Editing a minibinder against 2,3-dihydroxybenzoate-2,3-dehydrogenase

The binder covered an exposed strand and the largely nonpolar face of a neighbouring helix, near the C-terminus of 2,3-dihydroxybenzoate-2,3-dehydrogenase from Moraxella cuniculi. All structures and outcomes here were computed predictions, not laboratory measurements.

Target sequence: MNVAVFGASKGLGLYLAEGLADKGFLVHGFSRTKPKSPSVIHHNCDVTVDYSINKALKDAGVEFDLIIYCCCLWQEHESMTAAQLQEFIHTGPLGFYQVIEMLNNLQFIKPNANIVSIGSIAANHVDQSSHPAYAISKKLQEILVKRLQANYHLGLKITNLKLGTMGQSFVKVQEVLAVIELIISLGQSSMLSGITLTSTADAVA

Starting 74-residue minibinder: DENEIRTKTFIIRDPEDGLDYEVIFIHQGNLFFAITTLLGSEVVMEADLRMVGPSDDELKDVGRKLINLYKKLH

Predicted structure:
């Protein structure tokens, strides 16, 4: 099974890529910087730049059974400028859409492949978020997932995996991997379209 | 018609622990909302699925997979 992980240089993306490689998958990591993981096949990729995506995917030269999009900007911001909003939108939802569009155009998505978009419960509370650019970007990404899910001409299997607020109460990588295992286990005619994974510390919800 | 909501409920015994789990599928067309819980528990897991014309056996197979995830999360 060939796996693509976008945003695989650090954090959740790296942990997922390593966890999937440990399960015997051939994992291709796509990020601006090379991770220090020998188990992940690295491709330099800037998801905000079409040429970079195209080159990275052609250099990998494989069709994928599983695609995980983990790219997300995180910066502390209580108020929001247009420039900050643009940066969050480019890395998250637009990067996601550009990657899926390029994969589809190149025919690098295997039949019955699963696509996993890493979302956030922040998308549920955009107007109340203390991090409005982040929340808006995650809401837009969720909307794009729903739009792609509705496009039957594409035939894409996409899951919106909504994660709880990051902090000292992090969702464990093993729990995220368990959800990915469920996604992979579903039959041809079934798609997990959405699931929310939170911790008890997300009670502020 | 397209707004018609239908519900199917299964009680499934997990052979590993011998406990009964309830899986409720609420659906409108191909859009399914699944609620998984240990029977008698207040702790639920919710998932959105898209399935095309699943049989009861197919729903039970999905239900067993949902139970496996539920157990790992709780």
């Amino acid at each position: 099974m060939n796996v693509a992980v976008f945003g695989a240089s650090k954090g959740l993306g790296l942990y997922l890529a390593e966890g999937l490689a440990d399960k015997g998958f051939l994992v291709h990591g796509f990020s601006r910087t090379k991770p220090k993981s020998p188990s992940v096949i690295h491709h330099n990729c800037d998801v905000t730049v079409d040429y970079s995506i195209n080159k990275a995917l052609k250099d990998a030269g494989v069709e994928f059974d599983l695609i995980i999009y983990c790219c997300c900007l995180w910066q502390e911001h209580e108020s929001m400028t247009a420039a900050q909003l643009q940066e969050f939108i480019h890395t998250g939802p637009l990067g996601f859409y550009q990657v899926i569009e390029m994969l589809n155009n190149l025919q690098f998505i295997k039949p019955n492949a699963n696509i996993v978009s890493i979302g956030s419960i922040a998308a549920n509370h955009v107007d109340q978020s203390s991090h409005p650019a982040y929340a808006i970007s995650k809401k837009l990404q969720e909307i794009l997932v729903k739009r792609l899910q509705a496009n039957y001409h594409l035939g894409l299997k996409i899951t919106n995996l909504k994660l709880g607020t990051m902090g000292q109460s992090f969702v464990k990588v093993q729990e995220v991997l368990a959800v990915i295992e469920l996604i992979i286990s579903l039959g041809q005619s079934s798609m997990l379209s959405g699931i929310t994974l939170t911790s008890t510390a997300d009670a502020v919800a | 018609d397209e707004n018609e909501i239908r519900t199917k409920t299964f009680i499934i015994r997990d052979p590993e622990d011998g406990l009964d789990y309830e899986v409720i599928f609420i659906h409108q067309g191909n859009l399914f909302f699944a609620i998984t819980t240990l029977l008698g528990s207040e702790v639920v897991m919710e998932a959105d699925l898209r399935m095309v014309g699943p049989s009861d056996d197919e729903l039970k197979d999905v239900g067993r997979k949902l139970i496996n995830l539920y157990k790992k999360l709780h």

The binder's fourth strand paired with the target backbone at M191, S193 and G194, while its helix lay against the target stretch from E175 to L186. Every edit was to the binder, and each mutant was built from and compared with the template, the best design at that point.

1. The edits were A to G at position 47, where the strand packed against target I195, and L to I at position 69, where the helix met target A178, V179 and L182. The binder ended up with far worse predicted binding. No reliable placement emerged. Glycine can loosen a strand and isoleucine can fit a helix less well than leucine, so either edit could have been responsible.

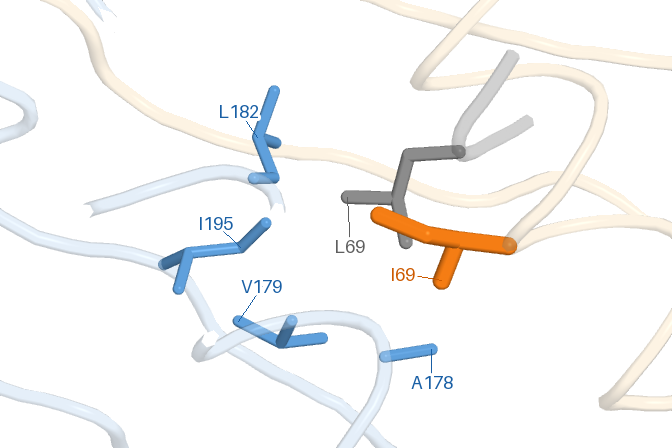
L to I at position 69 beside target A178, V179, L182 and I195, with the old side chain gray, the new one orange and target residues blue. Throughout, dashed lines are the polar contacts of just the one model drawn; the text follows the consensus of the predictions, so the two can differ.

2. Next came L to K at position 69 alone, replacing the leucine against target A178, V179 and L182. The predicted effect was to reduce binding sharply. The docking became uncertain, probably because this nonpolar patch could not accommodate a charge.

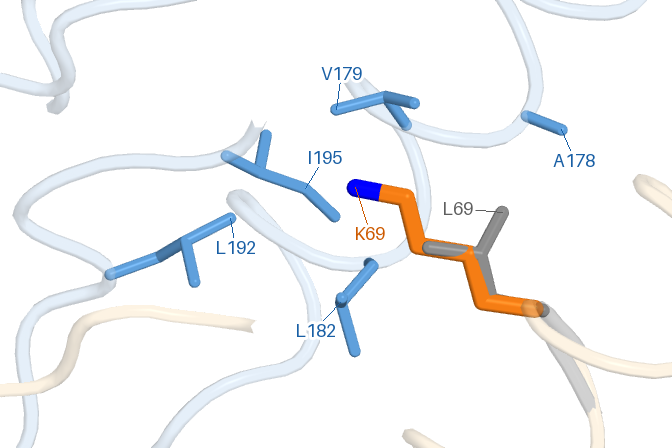
L to K at position 69, laid onto the template's pose, near target A178, V179 and L182.

3. This mutant combined E to H at position 46 and M to S at position 51, strand sites that had grazed target I195 and rested on target S190, respectively. Interaction was predicted to be strongly disfavoured. The binder had no dependable pose. Lost methionine packing was a plausible cause, though the edits were not separated.

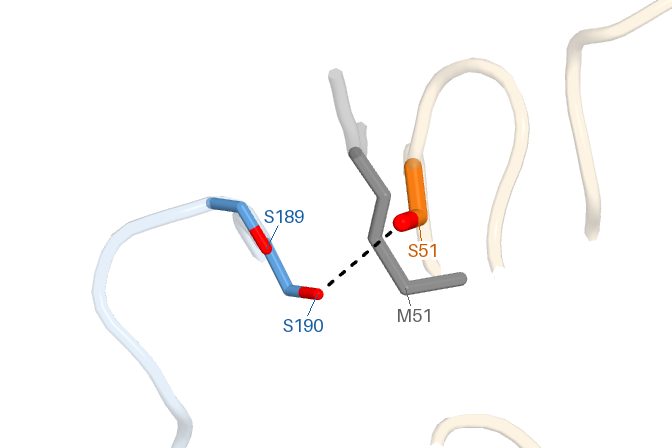
M to S at position 51, with target S189 and S190.

4. The edits were T to V at position 7, R to I at position 50 and D to E at position 61. Only binder R50 had made steady contact, packing against target Q149 and M191 and hydrogen bonding to their backbones. The model estimated that the set diminished binding. The complex was too uncertain to trace the loss to any one edit.

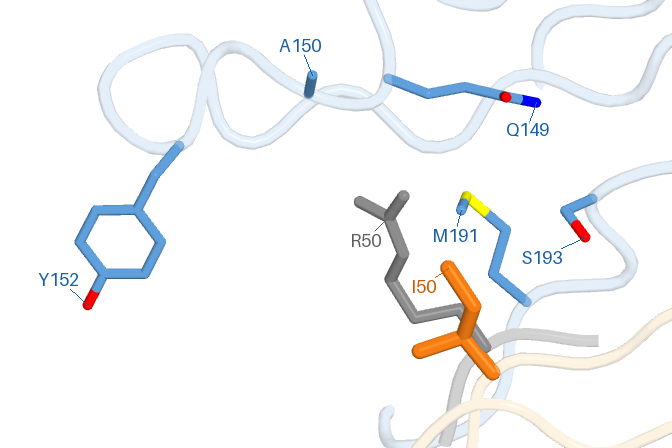
R to I at position 50, near target Q149, M191 and S193.

5. The pairing strand received A to I at position 47, D to V at position 48 and M to F at position 51. Binder A47 and M51 had touched target I195 and S190, while binder D48 had hydrogen bonded to target S193 and G194. Modelled binding ended up far worse. No clear pose remained, perhaps because bulkier or branched side chains hindered the backbone pairing.

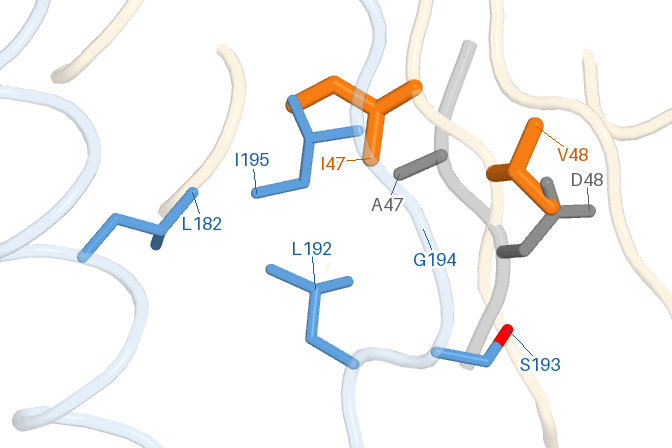
D to V at position 48 and A to I at position 47, near target L192, S193, G194 and I195.

6. The edit H to R at position 74 changed the binder's last residue, which had no steady target contact. Its computed effect was a large reduction in binding. The placement became unreliable, and the contacts offered no explanation.

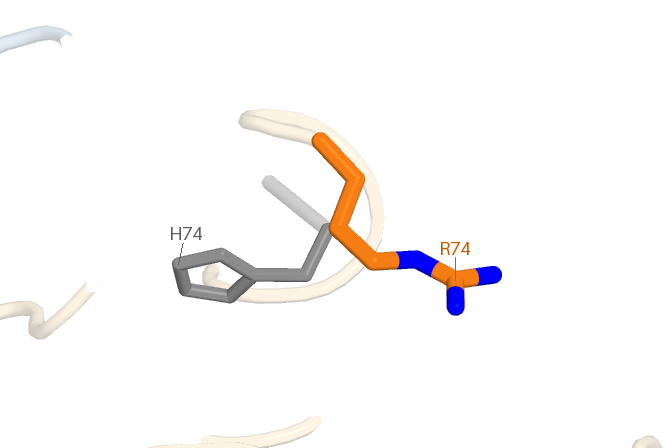
H to R at position 74, with no target residue close enough to draw.

7. In the helix, K to R at position 65 replaced a lysine that lay against target S185 and hydrogen bonded to its backbone. Interaction was predicted to be disfavoured. No firm pose emerged. Since the charge was kept, arginine's broader tip may have fitted less well.

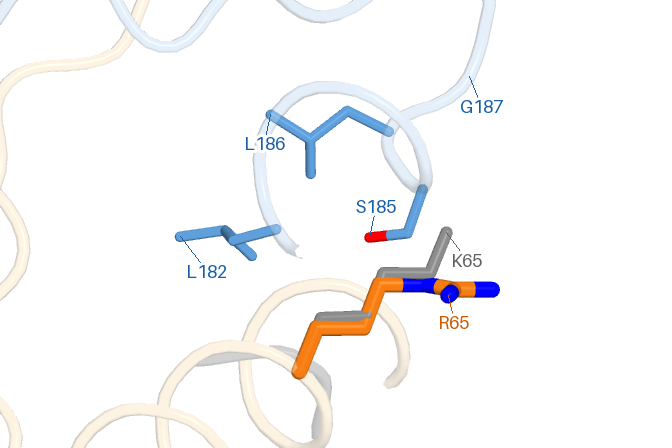
K to R at position 65, near target L182, S185 and L186.

8. This mutant paired R to I at position 50 with L to V at position 73. The arginine had contacted target Q149 and M191, and the leucine, at the helix end, target E175 and L197. The model estimated that the pair boosted binding, and it became the template. Binder I50 gave up target Q149, kept the backbone bond and packing with M191, and added packing on S193, while binder V73 kept the leucine's partners. Isoleucine's preference for strands may have helped, but it had also been in mutant 4, and neither edit was isolated.

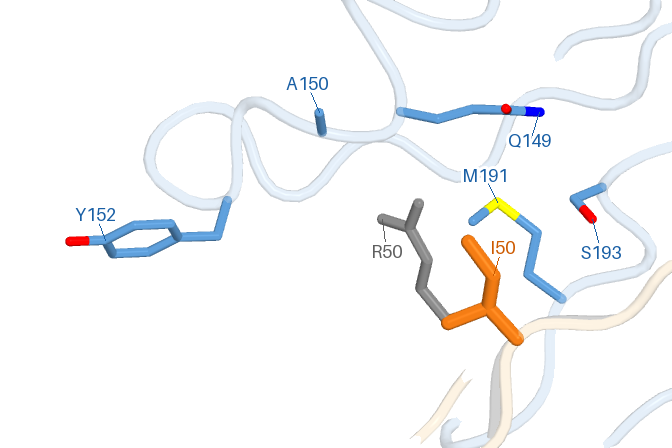
R to I at position 50, alongside target Q149, M191 and S193.

9. The edits M to D at position 45 and L to I at position 66 altered strand and helix residues that only brushed target I195 and L182, respectively. The binder ended up with much weaker predicted binding. Its docking was unresolved. Either edit might have disturbed the packing that held strand and helix together.

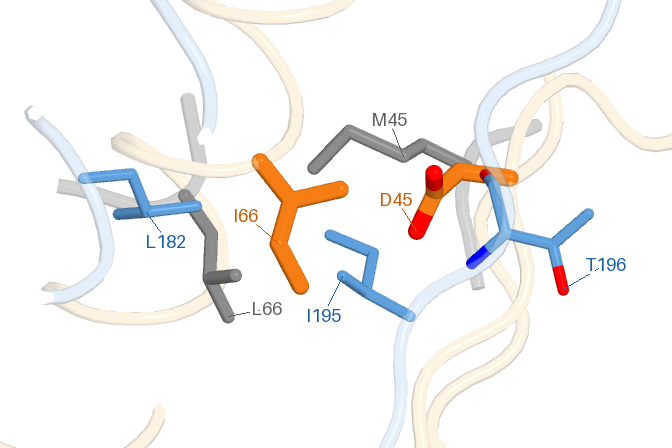
M to D at position 45 and L to I at position 66, with target L182, I195 and T196.

10. The edit V to E at position 43 fell on a loop residue with no lasting target contact. Its predicted effect was to improve binding, and it was carried forward. The glutamate made no steady contact either, so the interface did not explain the gain. A charged residue may simply have suited the loop.

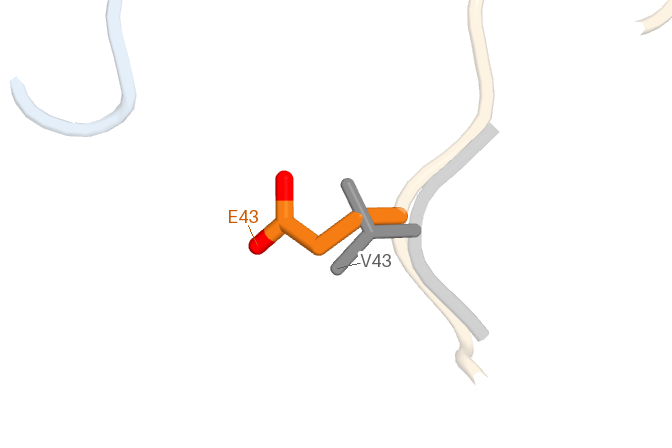
V to E at position 43, with no target residue in drawing range.

11. The edit K to H at position 65 removed the lysine that bonded to the backbone of target S185. Interaction was computed to be heavily disfavoured. The binder could not be placed reliably. Together with mutant 7, this suggested that the site needed lysine's reach and compact charged tip.

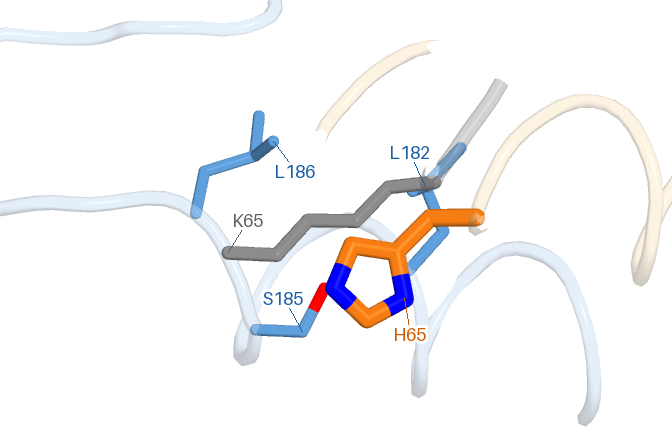
K to H at position 65, beside target L182, S185 and L186.

12. The edit H to R at position 74 was repeated on the current template, where the histidine still lacked steady contact. The model estimated that it boosted binding, and it was kept. The arginine only grazed target T198, hardly enough to explain the reversal from mutant 6. Its effect apparently depended on the intervening edits, possibly the adjacent binder V73.

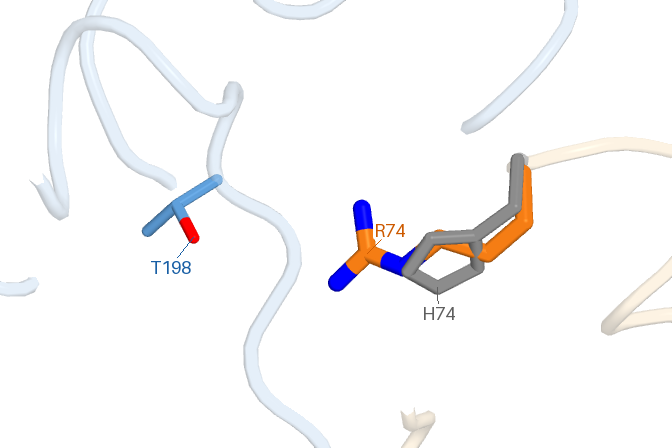
H to R at position 74, with target T198.

13. In the third strand, F to T at position 33 replaced a residue with no consistent target contact. Predicted binding ended up better, and the edit joined the template. Threonine also made no steady contact, so any benefit was presumably indirect.

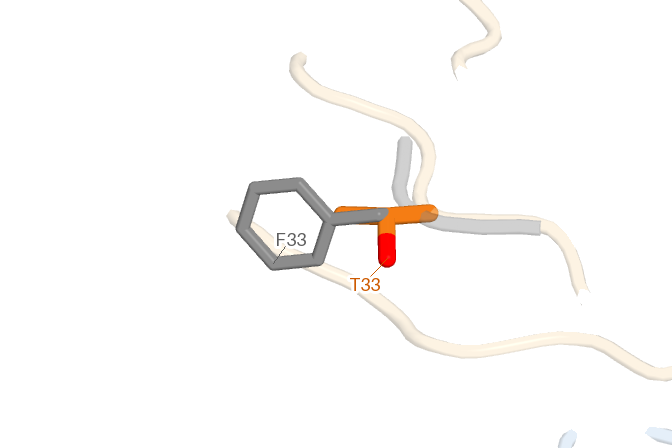
F to T at position 33, with no target residue near enough to show.

14. The edit V to D at position 52 changed a loop residue whose backbone hydrogen bonded to that of target S189. It did essentially nothing to predicted binding, and the template stayed as it was. Aspartate only brushed target S189, suggesting that this bond was dispensable.

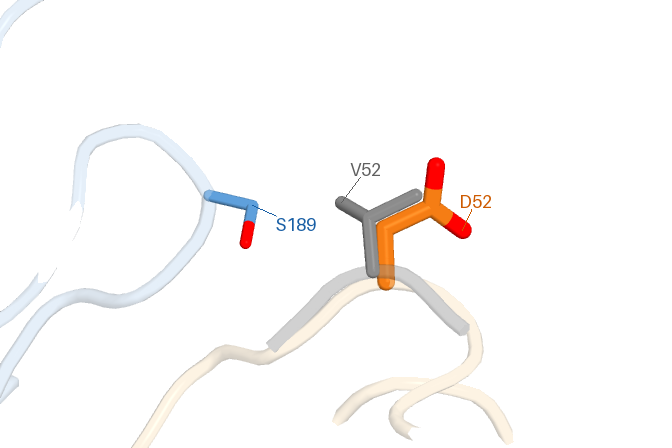
V to D at position 52, beside target S189.

15. This mutant combined L to R at position 31, V to P at position 44 and V to D at position 52. Only binder V52 had held a steady contact, with target S189. Interaction was predicted to be favoured, and all three edits were kept. Binder R31, in the third strand, and P44, in a loop, made no stable contacts, while D52 grazed target S189. Since the aspartate alone had been neutral, the gain probably involved one or both of the others, acting indirectly.

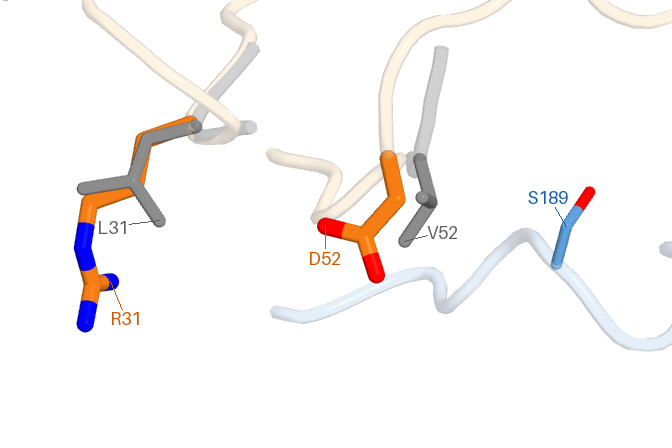
V to D at position 52 and L to R at position 31, with target S189.

16. The edits were E to D at position 46 and A to T at position 47, where glutamate had skimmed target I195 and alanine had packed against it. The model estimated that they greatly diminished binding. Binder D46 still skimmed target I195, and binder T47 touched target L192 as well as I195, so lost contacts did not explain the drop. Aspartate's poor fit to strands or threonine's hydroxyl among nonpolar groups might have contributed.

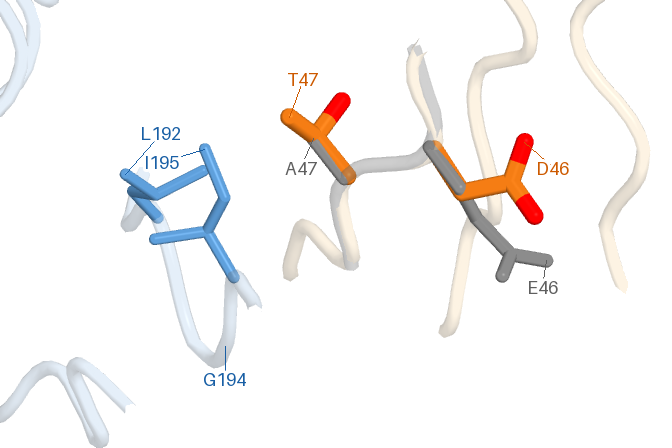
A to T at position 47 and E to D at position 46, near target L192, G194 and I195.

17. The edit I to S at position 50 shortened a residue that packed against target M191 and S193 and paired with the M191 backbone. The binder ended up with far worse predicted binding. Serine kept the M191 contacts but lost the S193 packing, and binder L49 lost its backbone hydrogen bond to target S193. Both arginine and isoleucine had supported a defined pose, so a larger side chain probably helped seat this strand.

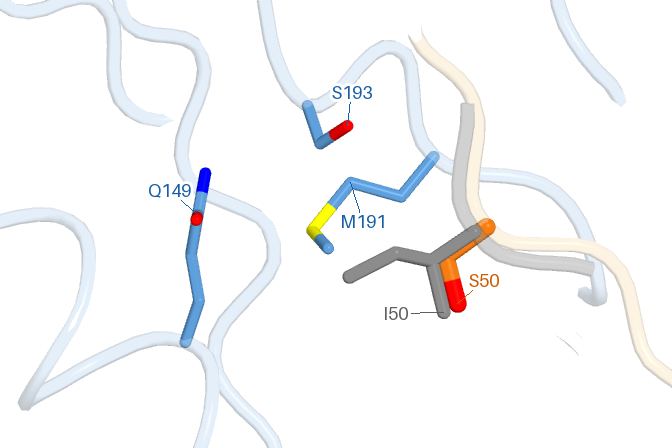
I to S at position 50, with target Q149, M191 and S193.

Mutant 15 was the best design overall, with a confidently modelled interface and far better predicted binding than the start. It carried the new residues R31, T33, E43, P44, I50, D52, V73 and R74.

Final sequence: DENEIRTKTFIIRDPEDGLDYEVIFIHQGNRFTAITTLLGSEEPMEADLIMDGPSDDELKDVGRKLINLYKKVR

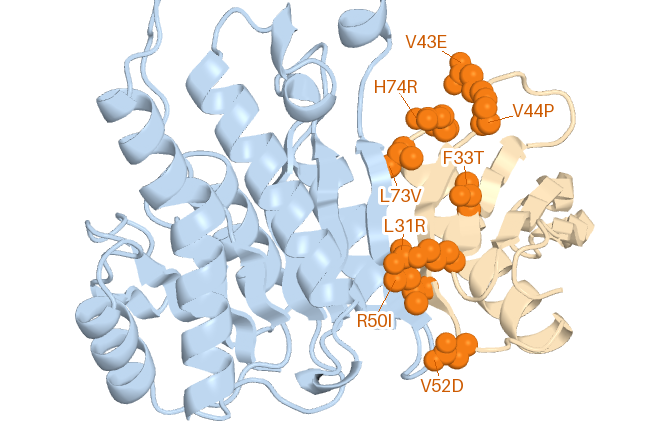
The whole final complex, with the target pale blue, the binder pale orange and side chains that differ from the start as orange spheres.

The predictions favoured a binder that paired a strand with the target's backbone and covered the adjacent nonpolar patch with a helix. In the strand, binder D48, L49 and I50 supplied backbone hydrogen bonds to target M191, S193 and G194, with isoleucine much preferred to serine at position 50. A small alanine at 47 and a flexible methionine at 51 flanked them. Every mutant altering either fared far worse, although each carried other edits too.

In the helix, the predictions favoured leucine at 69 against target A178, V179 and L182, and lysine at 65 reaching target S185. Binder K72, never edited, formed a salt bridge with target E181, and an aliphatic residue at 73 met target E175 and L197. The clearest things to avoid were lysine at 69, arginine or histidine at 65, and serine at 50. Most predicted gains came at positions with little or no target contact, and position 74 showed that the same edit could hurt on one template and help on another.